Nanobody mutations at a strand and helix site on a DUF1330 domain protein

An arginine, with its long, positively charged side chain, sits on a strand of the target, a DUF1330 domain-containing protein from Flavobacteriaceae. The site around it combines strand, helix and loop residues. All structures and outcomes here come from prediction, and none is a laboratory measurement.

Target sequence: MIYLTVLLYVKKGKEKVFVEYENAVLPILKEHNGVLIHRLRPLEENYIGTSTEEQPYEIHLISFASDQHFKAYLQDSKRASFDALKNESLRLSYIYKGEKL

Starting nanobody: QVQLVESGGGLVQAGDSLRLSCAASGRTFFIQAMAWFRQAPGKEREFVAAIDLLLEDTYYADSVRGRFTISKDNAKNTVNLRMNSLKSEDTAIYYCAAGNGFLYDYDYSLSLFKYWGQGTQVTVSS

Numbering is sequential along each chain, without an antibody scheme. Each candidate is made from, and compared with, the best design so far, called the template. The starting nanobody has no reliably predicted position on the target.

The first candidate carries F102I, L103I, Y108P and L112D in CDR3, and ranks better. A defined complex appears: I102 forms a backbone hydrogen bond with target S93 and rests against I95, I103 meets target L92, and D112 makes a salt bridge with target R91. P108 has no consistent partner. Branched side chains suit strand-like pairing and an acid complements arginine, but the contributions cannot be separated. This candidate becomes the template.

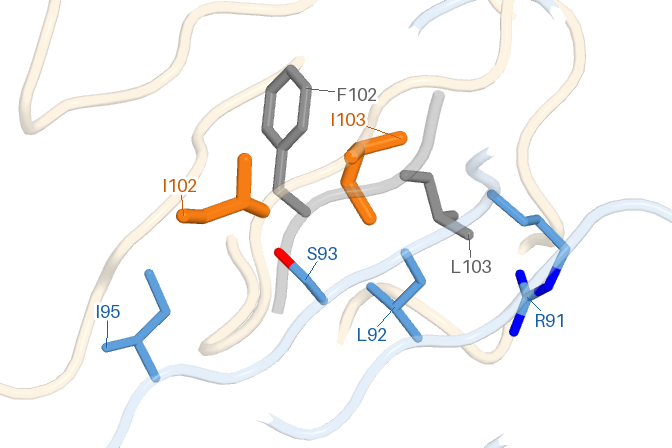
F102I and L103I near target R91, L92, S93 and I95, with old side chains gray, new ones orange and target residues blue. Dashes in these pictures mark polar contacts in a single prediction; the text follows the consensus of the predictions, so the two can differ.

With Y104F, D105W and D112E, computed binding goes down. In the template, CDR3 residue Y104 lies against target K86 and L90 through S93, hydrogen bonding to S93 and, backbone to backbone, to R91. D105 sits against target K11 and R91. Losing a hydroxyl, removing an acid beside basic residues and lengthening the salt-bridging side chain could each explain why the pose becomes uncertain. The template stays.

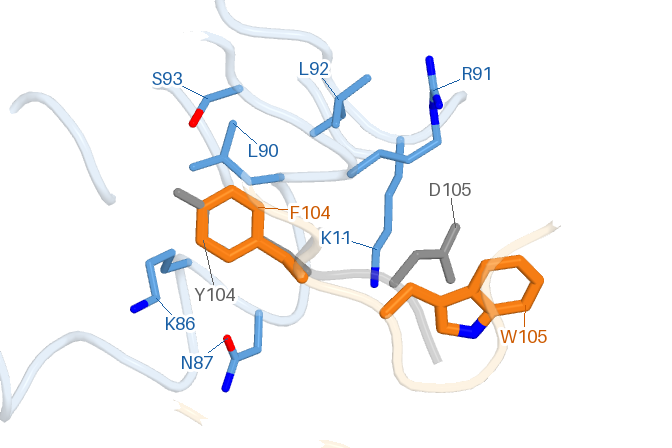
Y104F and D105W with target K11, K86 and L90 through S93.

Pairing I102W with Y104Q has a strongly negative predicted effect. Tryptophan may be too bulky beside target I95, while glutamine can hydrogen bond but lacks tyrosine's broad ring. No dependable complex emerges, and both mutations are dropped.

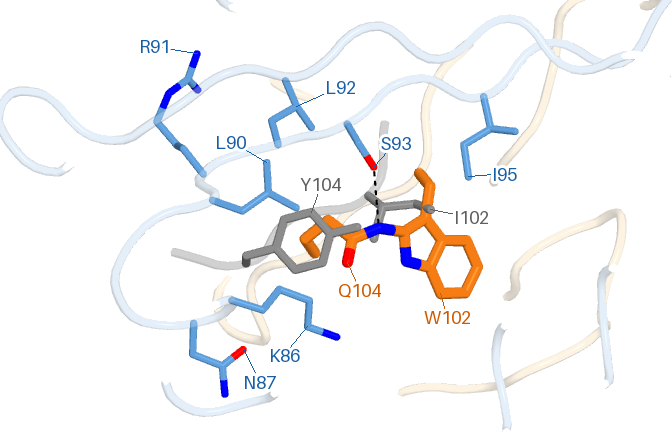
Y104Q and I102W with target K86, L90 through S93 and I95.

I103V and Y104I together rank far worse. Valine shortens the side chain facing target L92, and isoleucine offers neither ring nor hydroxyl at 104. With placement now unclear, hydrophobic character alone seems insufficient here, and the template is kept.

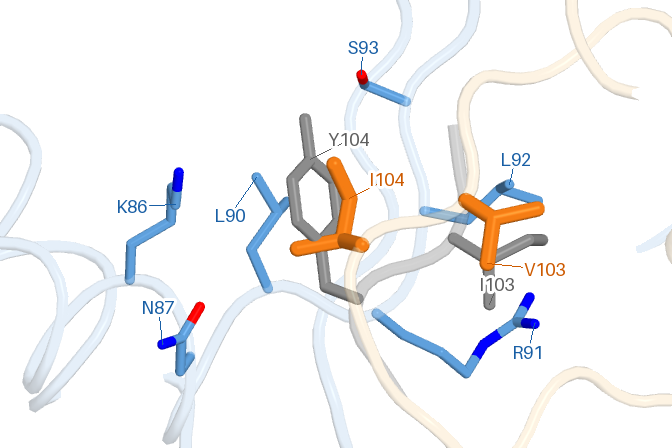
Y104I and I103V with target K86, N87 and L90 through S93.

The modelled interaction gets weaker with L54D, N100L and I102Q. Binder L54, in CDR2, touches the target's helical L74, while N100 and I102 meet target Y94 and I95. Putting polar groups against L74 and I95 plausibly contributes to the loss of a defined pose, as may the change at 100. None is retained.

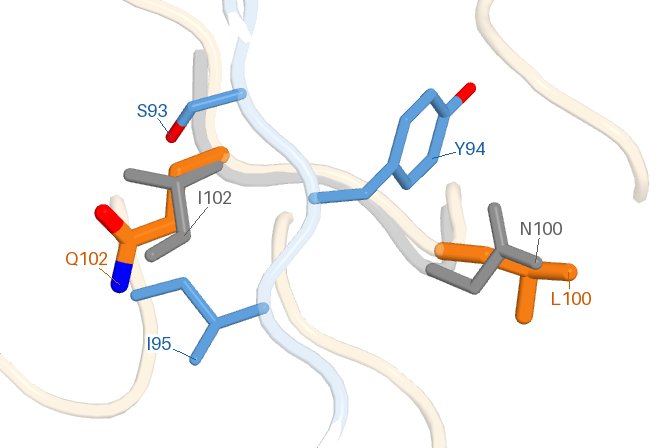
I102Q and N100L with target S93, Y94 and I95.

For D57P, Y59F and D105A, computed binding falls sharply. In the template's CDR2, D57 only grazes target K86, and Y59 grazes K86 and N87. The candidate removes acids from a basic patch that also includes target K11 and R91, and proline constrains the loop. Either could account for its unsettled position, and it is set aside.

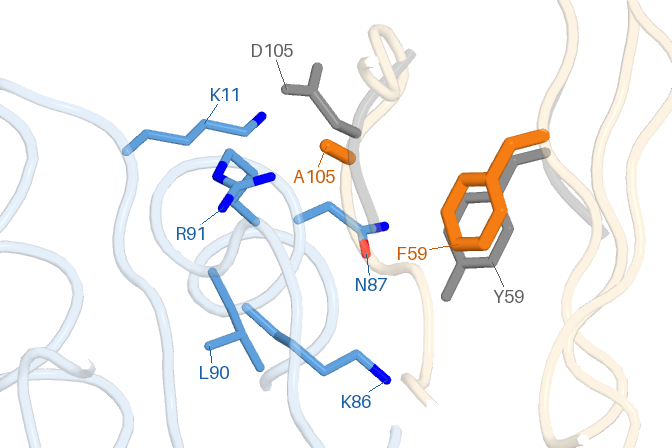
D105A and Y59F with target K11, K86, N87, L90 and R91.

G101A with Y104W ranks worse. G101 skims target L92 through Y94, where even a methyl group may be awkward. Tryptophan keeps an aromatic surface at 104 but changes its shape and hydrogen bonding. The model cannot place this candidate securely, and the template stands.

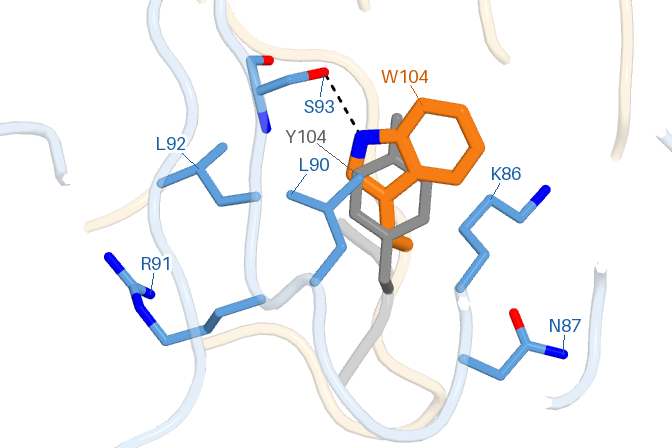
Y104W with target K86, N87 and L90 through S93.

The predicted effect of G101D and Y104P is strongly negative. Aspartate puts a charge near target L92 and Y94, and proline lacks both the aromatic ring and the backbone NH useful for pairing with the strand at target R91. No trustworthy pose remains, and neither mutation is kept.

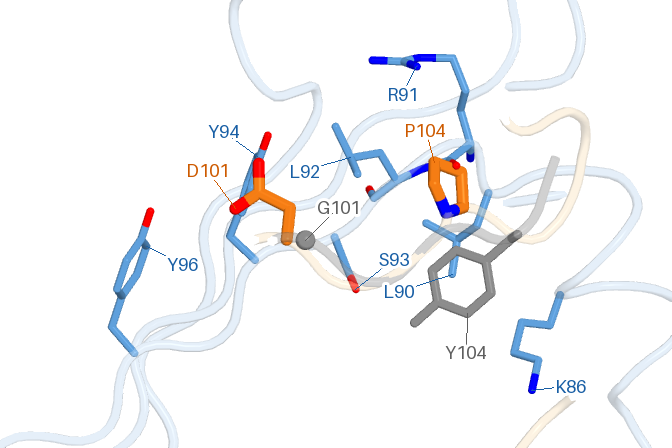
Y104P and G101D, laid onto the template's pose, with target K86, L90 through Y94 and Y96.

With Y59Q and Y106S, computed binding goes up. Both tyrosines are peripheral: Q59 keeps a light touch on target N87 but loses K86, while S106, in CDR3, gives up a faint contact with N87. These contacts do not explain the gain. This is the new template.

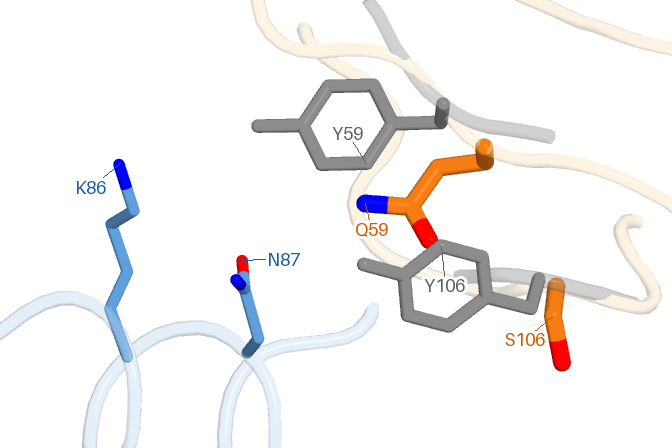
Y59Q and Y106S with target K86 and N87.

Y104N and D112Q make the modelled interaction much weaker. Glutamine would relieve D112's proximity to the like-charged target E54, but forfeits the salt bridge with R91. Asparagine is probably too small to cover tyrosine's surface. The complex loses definition, and the template is unchanged.

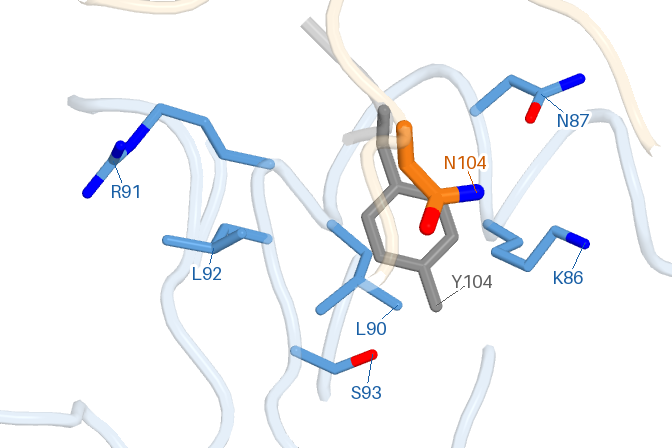
Y104N with target K86, N87 and L90 through S93.

A candidate bearing L54I, L55N, Q59G and Y104L ranks far worse. Binder L54 and L55 both lean on target L74, so one hydrophobic contact is reshaped and the other made polar. Q59's marginal contact with target N87 and the ring at 104 are also removed. Its position is unresolved, the cause cannot be singled out, and it is discarded.

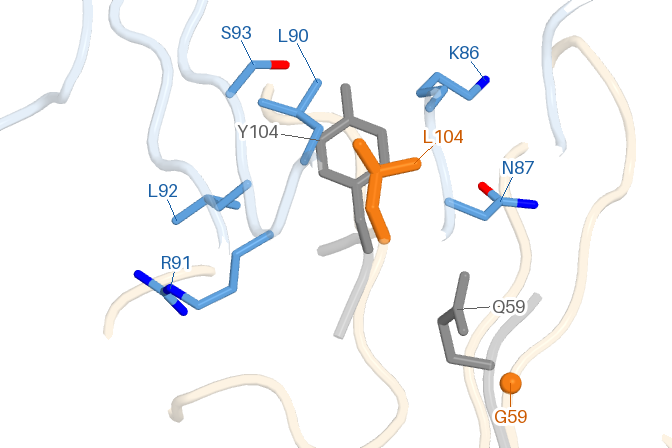
Y104L and Q59G with target K86, N87 and L90 through S93.

Under L55G and D57E, computed binding drops steeply. Glycine removes the side chain touching target L74. D57 forms a salt bridge with target K86 in this template, and glutamate keeps the charge but may misplace it. The prediction settles on no clear pose, so the template stays.

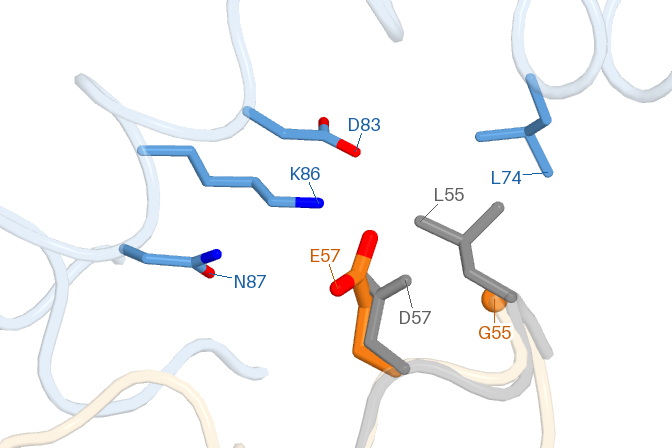
D57E and L55G, laid onto the template's pose, with target L74, D83, K86 and N87.

A33S, L55F and Q59Y have a positive predicted effect. F55 keeps the contact with target L74 and also reaches R79, suggesting that a larger hydrophobic side chain suits this helical surface, although the mutation is not tested alone. The restored Y59 brushes target N87 as glutamine does, and position 33, in CDR1, stays off the target. The candidate becomes the template.

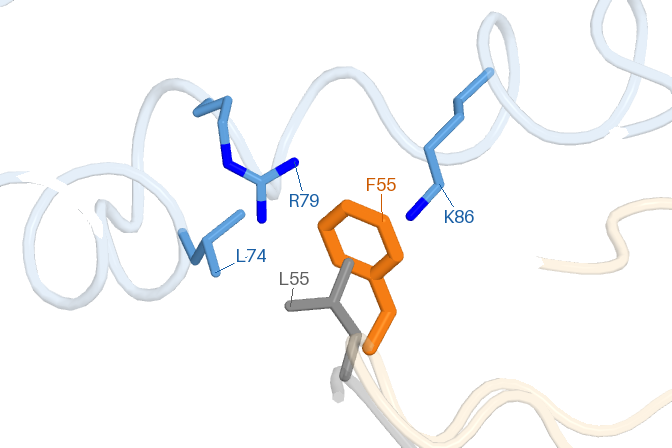
L55F with target L74, R79 and K86.

With F30I in CDR1 and D52N in CDR2, the modelled interaction gets stronger. Neither position contacts the target consistently, before or after. Elsewhere, I103 regains its contact with target L92, so an indirect effect on loop shape is possible, though unproven. Both mutations join the template.

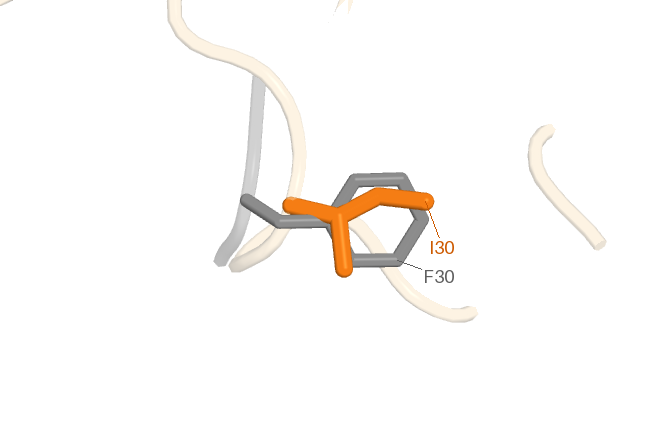
F30I, with no target residue close enough to be drawn.

The combination of L54I, I102F, I103E and P108Q ranks far worse. It restores the starting phenylalanine beside target I95, sets a charge against the nonpolar target L92, reshapes the contact with L74 and removes a proline that may stiffen CDR3. Any of these could leave the pose in doubt, and none is carried forward.

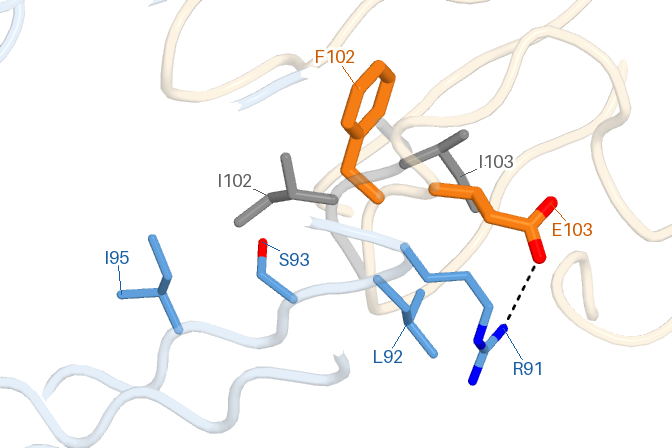
I102F and I103E with target R91, L92, S93 and I95.

G101I and I102W send computed binding far down. Both add bulk where the loop runs close to target L92 through I95, which may obstruct the backbone bond to S93. No convincing complex forms, and the template is retained.

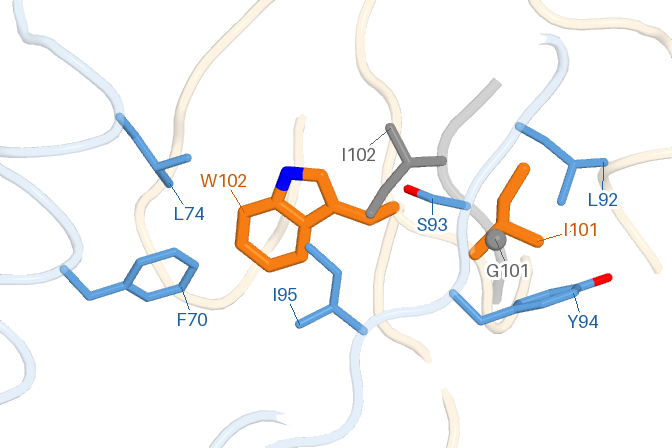
I102W and G101I with target F70, L74 and L92 through I95.

The best design overall is the template reached with F30I and D52N. It ranks far better than the start and has a confidently predicted interface, in which F55 also touches target K86, Y59 hydrogen bonds to target N87, and Y104 makes a backbone hydrogen bond to target K11.

Final nanobody: QVQLVESGGGLVQAGDSLRLSCAASGRTFIIQSMAWFRQAPGKEREFVAAINLLFEDTYYADSVRGRFTISKDNAKNTVNLRMNSLKSEDTAIYYCAAGNGIIYDSDPSLSDFKYWGQGTQVTVSS

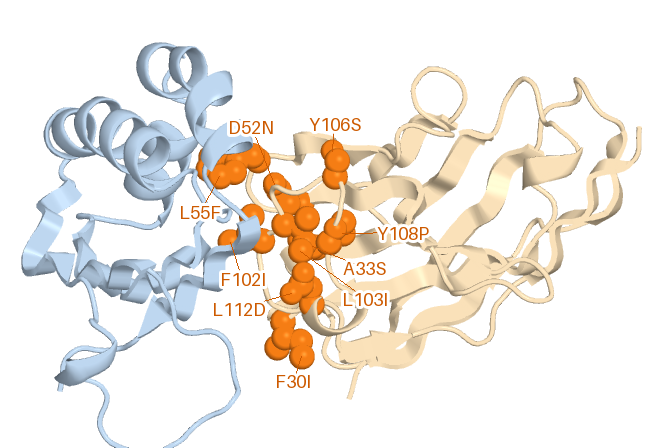
The final complex, with the target pale blue, the binder pale orange and side chains that differ from the start as orange spheres.

The predictions favor a CDR3 that pairs with the target strand through backbone hydrogen bonds at R91 and S93. On the binder, this means glycine at 101, isoleucines at 102 and 103 against target I95 and L92, and tyrosine at 104, with N100 beside target Y94. Every candidate replacing Y104 ranks worse, those with phenylalanine or tryptophan less severely, although each carries other mutations too.

Around this core, the predictions favor aspartates at binder 57, 105 and 112, facing target K86, K11 and R91, and hydrophobic side chains at binder 54 and 55, here leucine and phenylalanine, against target L74. Position 59 accommodates tyrosine or glutamine. As far as grouped mutations can show, the changes to avoid are added bulk at 101 or 102, replacement of Y104, loss or lengthening of those aspartates, and polar groups against target L74, L92 or I95.